# Fitting a helical minibinder to a pentatricopeptide repeat protein

A phenylalanine sat near the end of one target helix, where the starting binder gathered around its ring from two helices and the loop between them. The target was a pentatricopeptide repeat-containing protein from Malvaceae, possibly just one domain of it, and the binder was a 64-residue, three-helix miniprotein.

Target sequence: MKKIMTISPPPLPFLGNSSLLFSLCQLLRMRICFLSRYSTSAVVVDDKITQKGIIKCMRLENLIKARSKSGSLNLQVAVCLFDSVIQMRPLPSICAFNHLIGAVSKMKHYSIVVSMCKHIMGCKEIQLDIFTMNSWLNGLCNSKQVDLGFSVLTMIFKLGLQPNAYTMNTLLLGICNESKINEA

Starting binder: SIAEDLEEAVDAPKENYNKKQIKEVIKLGKAFLKRLRRIAKKLNSPRLKRLAAQVSDAIERLEQ

This is the structural model for those sequences.
């Protein structure tokens, strides 16, 4: 039986008299601000599940899958779609997010891959899979953050996910490349 | 720290995995360790030799 893991939100500056509510607003602004550099659409936060929201979620998930199959997920489209779907309720399946992450990773925008994975990890409603975690690991290893790669491996174990040969090879390659640079 | 992450990496599989899954993790870990030791020797890297020792200790604890 898979265990749902409680994930701590990323550190945020806490300001003044507004404790939790202000901190949540800053977290949302930081997430939106980062992604809005690559997005042209307005982000709509929908906190309740409605029939209209379900239909929109299904339509966006189908759009993401279709664009992934056709290879029409450029960086701007992938970031815009990610920003849109991460704010939706209901959330699409992890498969939709994996298509977006995979497209960005294929384009070698590893810092954005890492940011997307951190954002998904902060969403308690999303159940991560080994593909998401491997994409995160790959992003960290290609961003010279191999030490954080071991933290991702530990999270894989805590989530009850099964690491595979890709997981271990990705970590090993990251270690090797970082060691060659440090010794040069 | 890597040492703290590796210590948690031993505890979490024992809680969340069945015996077959643990054996597979040990198999993956041993294959990783073998390759890590080869790279550490080839690069003559003290950092990688220390990491290999930490991984070896983690695998041994997982086998217990």
């Amino acid at each position: 039986m898979k265990k749902i893991m409680t994930i701590s939100p990323p550190p945020l500056p806490f300001l003044g008299n507004s404790s939790l509510l202000f901190s949540l607003c800053q977290l949302l602004r930081m997430r939106i601000c980062f992604l809005s550099r690559y997005s042209t659409s307005a982000v709509v936060v929908d906190d309740k599940i409605t029939q209209k929201g379900i239909i929109k979620c299904m339509r966006l998930e189908n759009l993401i899958k279709a664009r992934s199959k056709s290879g029409s997920l450029n960086l701007q489209v992938a970031v815009c779609l990610f920003d849109s779907v991460i704010q939706m309720r209901p959330l699409p399946s992890i498969c939709a997010f994996n298509h977006l992450i995979g497209a960005v990773s294929k384009m070698k925008h590893y810092s954005i891959v890492v940011s997307m994975c951190k954002h998904i990890m902060g969403c308690k409603e999303i159940q991560l899979d080994i593909f998401t975690m491997n994409s995160w690991l790959n992003g960290l290893c290609n961003s010279k953050q191999v030490d954080l790669g071991f933290s991702v491996l530990t999270m894989i174990f805590k989530l009850g996910l099964q690491p595979n040969a890709y997981t271990m090879n990705t970590l090993l390659l990251g270690i090797c490349n970082e060691s060659k640079i440090n010794e040069a | 720290s890597i040492a703290e992450d590796l210590e948690e990496a031993v505890d979490a599989p024992k809680e969340n995995y069945n015996k077959k899954q643990i054996k597979e993790v040990i198999k993956l870990g041993k294959a990783f360790l073998k390759r890590l030791r080869r790279i550490a020797k080839k690069l003559n890297s003290p950092r990688l030799k220390r990491l290999a020792a930490q991984v070896s200790d983690a695998i041994e604890r997982l086998e217990q």

That phenylalanine was the target's F157. The binder's first helix ran alongside target F150 through K158, its second covered a greasy stretch including M168, L172 and I175, and its third touched F150, I175 and S179. All structures and all shifts in binding described here came from computation, and none was checked by experiment.

## Candidate 1: F32Q

F32Q was predicted to be severely damaging. In the binder's second helix, F32 had nestled against the target's M168, L171, L172 and I175. With glutamine there, no reliable binding arrangement emerged. A polar amide was probably a poor substitute for a broad ring on such a hydrophobic patch.

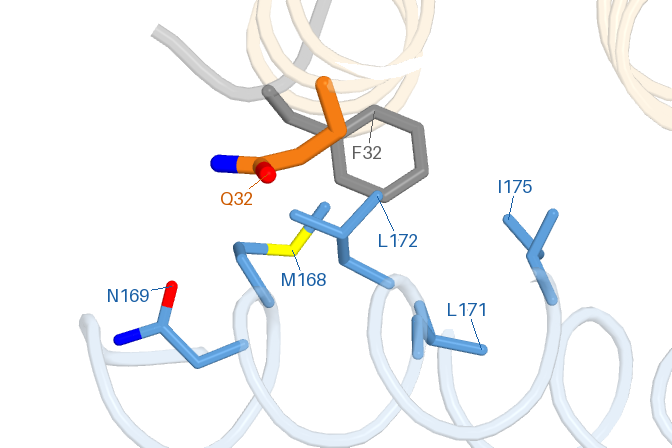
F32Q beside target M168, L171, L172 and I175, with the old side chain in gray, the new one in orange and target residues in blue. Here and below, any dashes link polar atoms that lie close in one sampled model; the discussion ignores those that don't recur across predictions.

## Candidate 2: L6Q

Predicted affinity fell sharply with L6Q. The binder's L6, in the first helix, had rested on target F150, and the glutamine variant could not be placed with confidence. The face of that ring seemed to need a nonpolar partner.

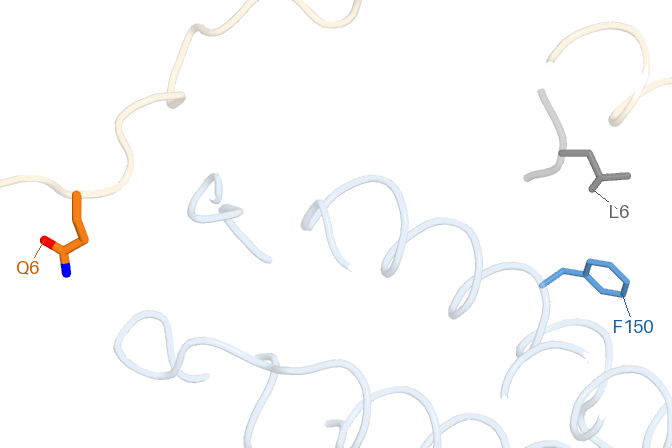
L6Q near target F150, with the variant overlaid on the earlier pose.

## Candidate 3: E8N+A12W+V25A

E8N+A12W+V25A was predicted to be strongly deleterious. Binder E8 had formed a salt bridge with target K158, A12 had fitted against F157 and K158, and V25 had touched F157 and P163 from the second helix. The variant had no dependable pose. Lost charge, a crowding tryptophan or reduced packing could each have contributed.

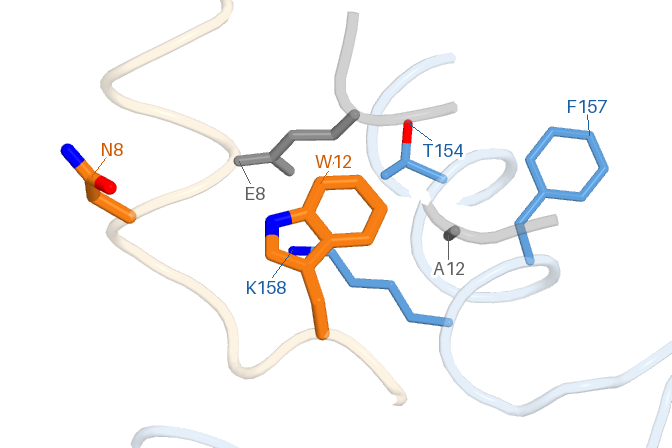
A12W and E8N near target T154, F157 and K158, overlaid on the earlier pose.

## Candidate 4: D5H+L28S+R35T

With D5H+L28S+R35T, predicted affinity dropped steeply. Binder D5 had hydrogen-bonded to target S151 and, through a backbone interaction, to T154. L28 had covered target P163 and N164, while R35 had reached N169 and L172. The modelled complex became too uncertain to interpret, and blame could not be divided among the changes.

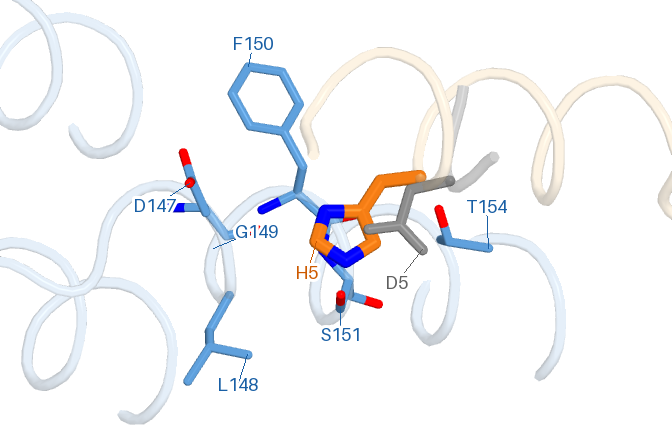
D5H near target F150, S151 and T154, overlaid on the earlier pose.

## Candidate 5: R35K

R35K was predicted to be beneficial, and this became the best design so far. Like arginine, lysine offered a long hydrocarbon stem and a charged tip, so it still lay against target L172 and hydrogen-bonded to N169. Elsewhere, binder E8 picked up contact with target T154, while binder N16 lost a hydrogen bond to the K158 backbone. These small shifts did not clearly explain the gain.

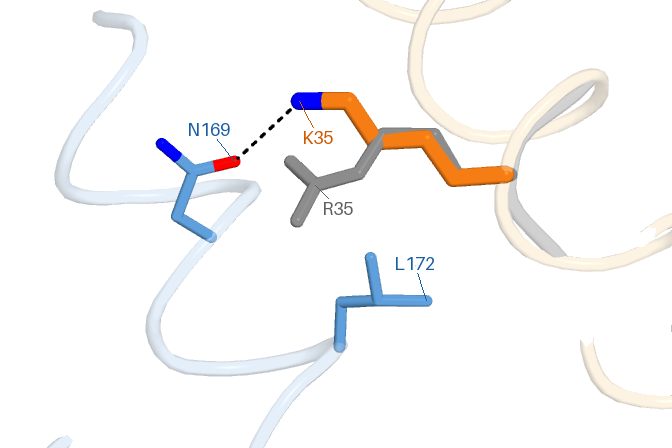
R35K beside target N169 and L172.

## Candidate 6: D11E

Predicted affinity rose with D11E, which was carried forward alongside K35. Neither acid made lasting contact with the target from this spot in the binder's first helix, so the interface offered no explanation. Glutamate generally suits helices better than aspartate and may have steadied this one.

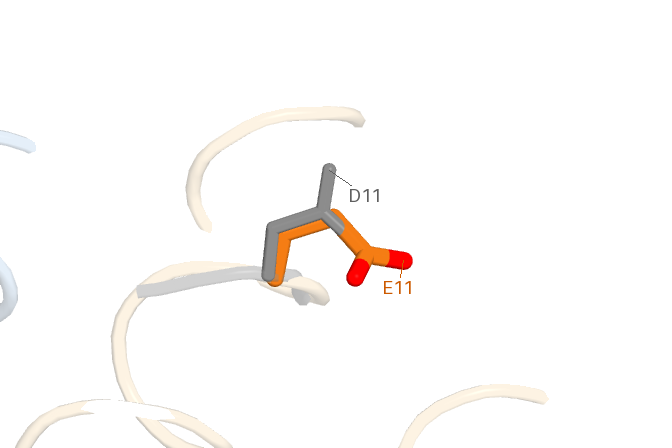
D11E, with no target residue near enough to be drawn.

## Candidate 7: L28F

L28F lowered predicted affinity substantially. Binder L28 had been lying against target P163, N164 and M168. Phenylalanine kept P163 and M168, left N164 and reached L153 and F157, but the whole binder shifted. Despite some new contacts elsewhere, binder D5 no longer packed against target S151, nor E8 against T154 and K158. The larger ring may have pried the first helix out of place.

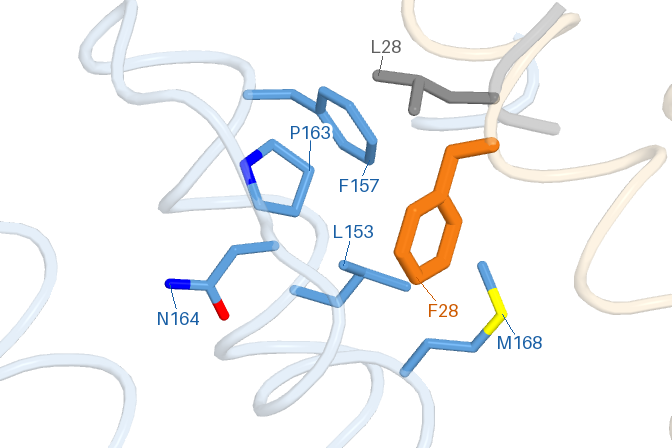
L28F among target L153, F157, P163, N164 and M168, with the old binder overlaid on the new pose.

## Candidate 8: D5A+Y17S+K35R

A large fall in predicted affinity followed D5A+Y17S+K35R, and no convincing complex was found. Alanine removed the binder's carboxylate next to target S151. Serine removed the loop tyrosine that had spread across target F157, G160, L161 and P163 and hydrogen-bonded to the L161 backbone. Arginine at position 35 had docked well enough in the starting design, making the other changes the likelier culprits.

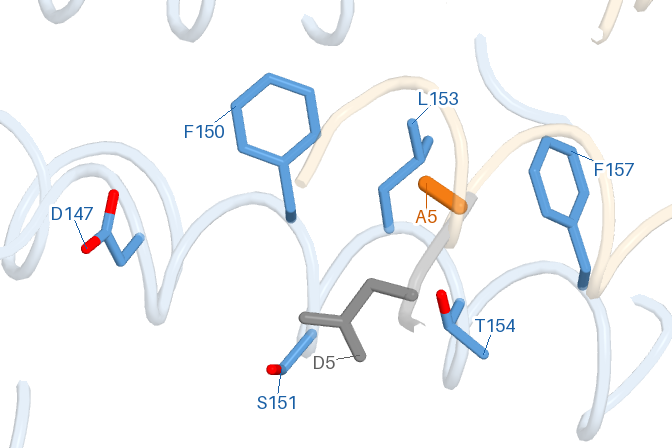
D5A near target F150, S151 and T154, overlaid on the earlier pose.

## Candidate 9: P13R

P13R was predicted to be deleterious. Arginine touched target F157 from the binder's first helix, as proline had, and binder A9 gained contact with T154. However, binder Y17 lost target P163, and L28 lost M168. The long side chain may have disturbed its neighbors' fit.

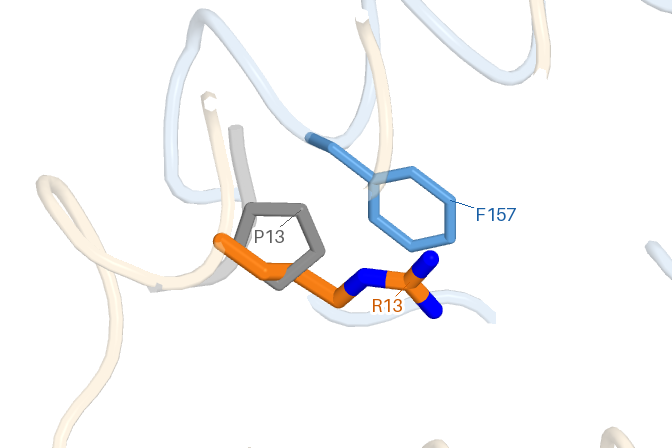
P13R beside target F157.

## Candidate 10: V25H+F32L+L36W

V25H+F32L+L36W was predicted to be highly damaging, leaving no trustworthy pose. All the changes lay in the binder's second helix. Histidine replaced the compact valine by target F157 and P163, leucine replaced the ring on the M168–I175 patch, and tryptophan added bulk where L36 had met L172. Hydrophobicity without the matching shape may not have been enough, though no change was isolated.

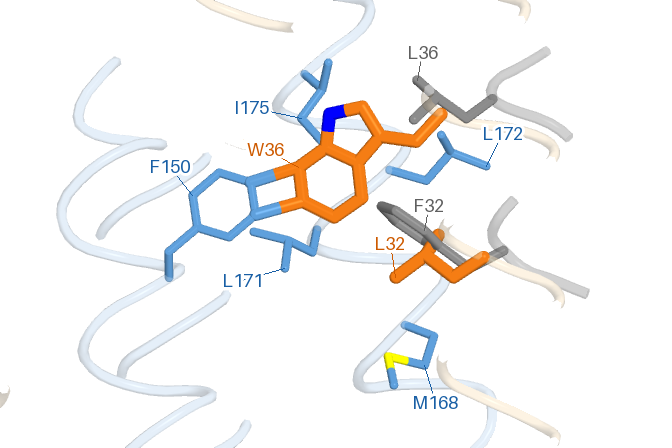
F32L and L36W near target F150, M168, L171, L172 and I175.

## Candidate 11: A12L+Y17N+R47N

Predicted affinity plunged with A12L+Y17N+R47N, and the binder's placement became uncertain. R47, in its third helix, had only grazed target N182. Suspicion therefore fell more on enlarging A12 against target F157 and K158, or on removing the Y17 ring from the adjacent target loop.

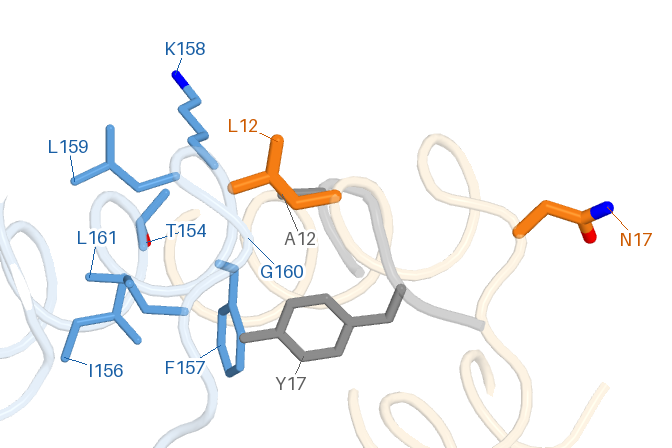
Y17N and A12L near target F157, K158, G160 and L161, overlaid on the earlier pose.

## Candidate 12: P13A+V25T+S56K

P13A+V25T+S56K was predicted to be advantageous, and all three changes joined the best design so far. Threonine, close to valine in shape, kept binder position 25 against target F157 and traded P163 contact for a hydrogen bond to Q162. A13 only brushed F157, and position 56 in the third helix stayed clear of the target. Binder A9 gained target T154, while E8 and Y17 lost some packing. The new hydrogen bond or a more regular helix without proline might have helped, but their effects could not be separated.

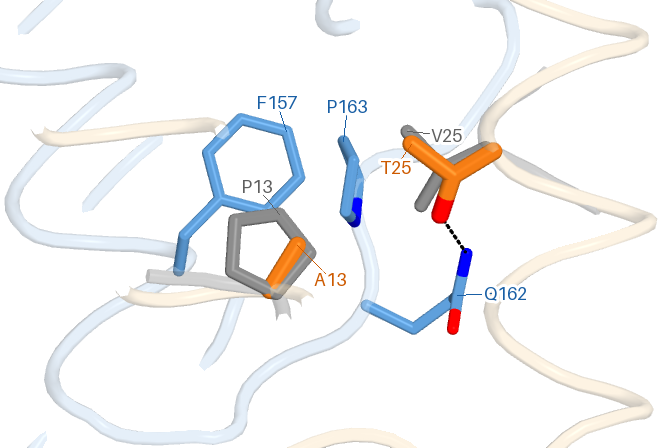
V25T and P13A beside target F157, Q162 and P163.

## Candidate 13: N16Y

N16Y was predicted to be neutral and was not kept. At the end of the binder's first helix, N16 had been hydrogen-bonding to the backbone of target F157 and K158. Tyrosine leaned on K158 instead, and binder L28 lost touch with P163. The new packing apparently about offset what was lost.

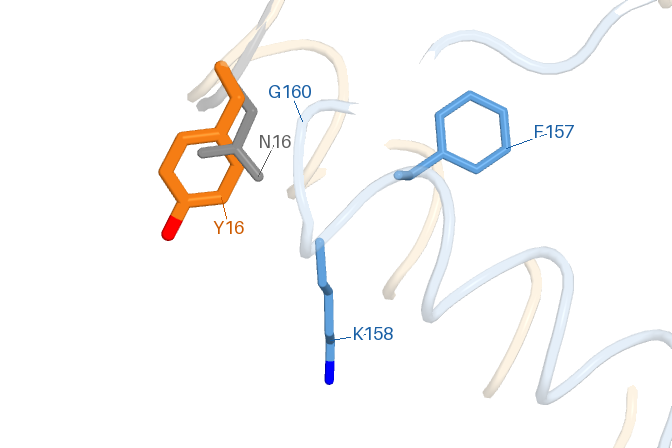
N16Y near target F157, K158 and G160.

## Candidate 14: L43Y

Predicted affinity held roughly steady with L43Y, so leucine stayed. Late in the binder's second helix, L43 had merely skimmed target S179 and E183, whereas tyrosine settled against both and K180. Binder L36 gained target I175, but L48 lost S179 and L51 lost I175. Contact seemed to have been redistributed with little net benefit.

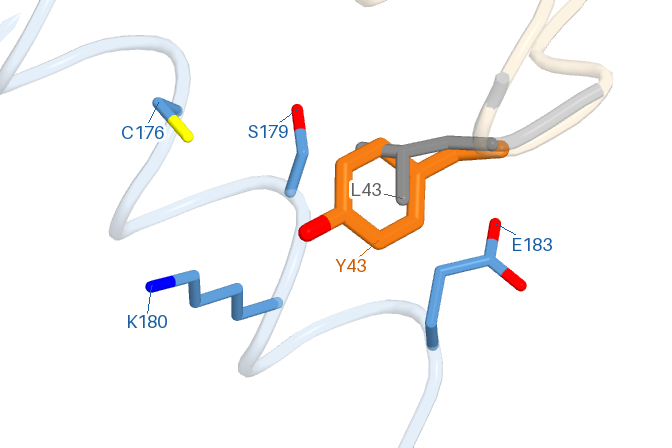
L43Y near target S179, K180 and E183.

## Candidate 15: A13L

A13L was predicted to be damaging. Leucine made fuller contact with target F157 than alanine had, and binder R47 gained a salt bridge to D147. Yet binder L6, L48 and L51 lost their contacts with target F150, S179 and I175, respectively. As with arginine, bulk at position 13 appeared to cost packing elsewhere.

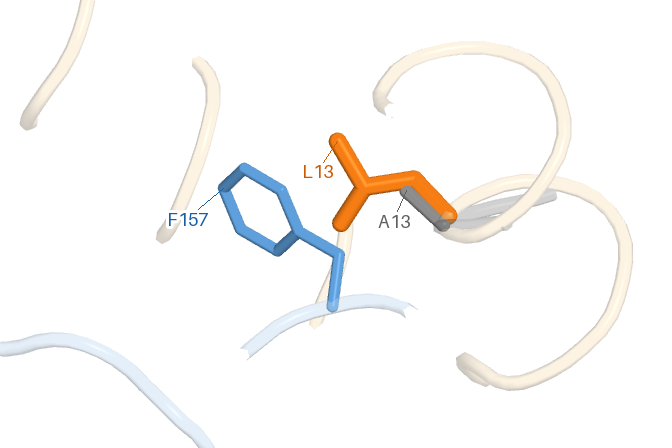
A13L beside target F157, with the old binder overlaid on the new pose.

## Candidate 16: I2L+Y17H+L48K

Predicted affinity fell with I2L+Y17H+L48K. Near the binder's N terminus, L2 kept target F150 but lost D147. H17 preserved the F157 contact and the hydrogen bond to the L161 backbone, but exchanged packing on G160 and L161 for Q162. In the third helix, K48 touched I175 instead of S179. Binder D5 and L28 also lost contacts, so the cost may have been spread across the interface.

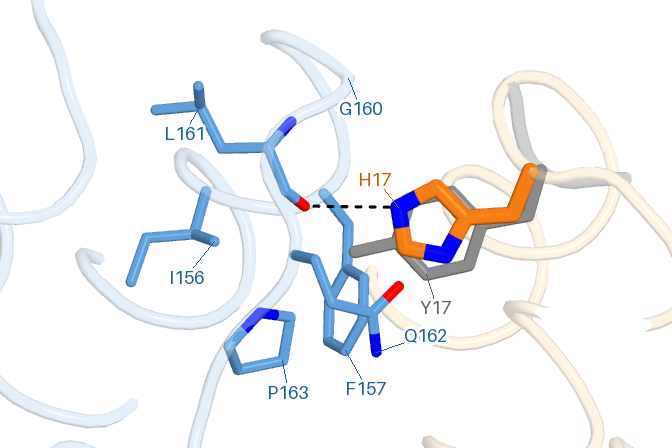
Y17H near target F157, G160, L161 and Q162.

## Candidate 17: L43R

L43R was predicted to be tolerated, with no real gain, and was not adopted. Where the binder's leucine had scarcely reached the target, arginine lay against C176 and hydrogen-bonded to its backbone. As with tyrosine, extra contact at this edge seemed to count for little.

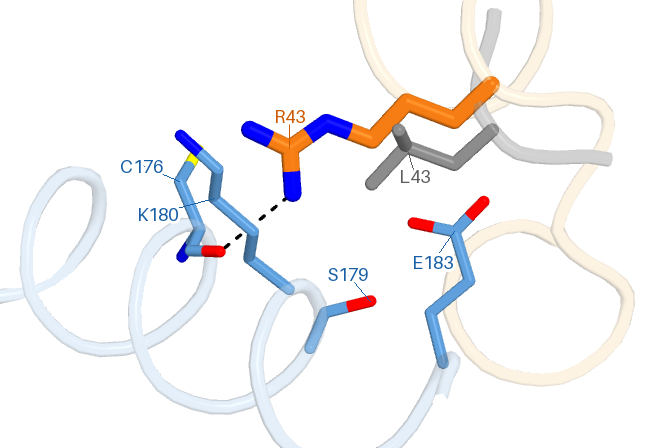
L43R near target C176, S179, K180 and E183.

## What this target wants from a binder

The best design overall was candidate 12, carrying D11E+P13A+V25T+R35K+S56K. Its predicted affinity was far above that of the starting design, and its interface was modelled with confidence.

Final binder: SIAEDLEEAVEAAKENYNKKQIKETIKLGKAFLKKLRRIAKKLNSPRLKRLAAQVKDAIERLEQ

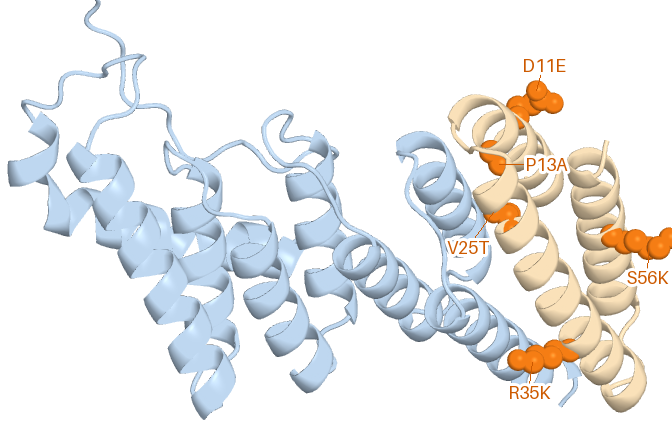
The final complex, with the target in pale blue, the binder in pale orange and side chains that differ from the start as orange spheres.

The predictions favored hydrophobic side chains of fitting size at the core: binder F32 on target M168, L171, L172 and I175, L6 on F150, and L28 by P163 and M168. Around target F157, they favored small residues at binder positions 9, 12, 13 and 25, with Y17 covering the neighboring loop. The evidence for A12, Y17 and T25 came only from combined changes, and A9 was never varied.

Polar groups completed the modelled interface, with binder D5 meeting target S151, E8 meeting K158, T25 meeting Q162 and K35 meeting N169. Lysine was preferred to arginine at position 35, and glutamate to aspartate at position 11, while positions 16 and 43 accepted substitutions without benefit.

The predictions argued against putting glutamine in place of L6 or F32, and against adding bulk at positions 13 or 28, where a closer local contact came with losses elsewhere on the interface.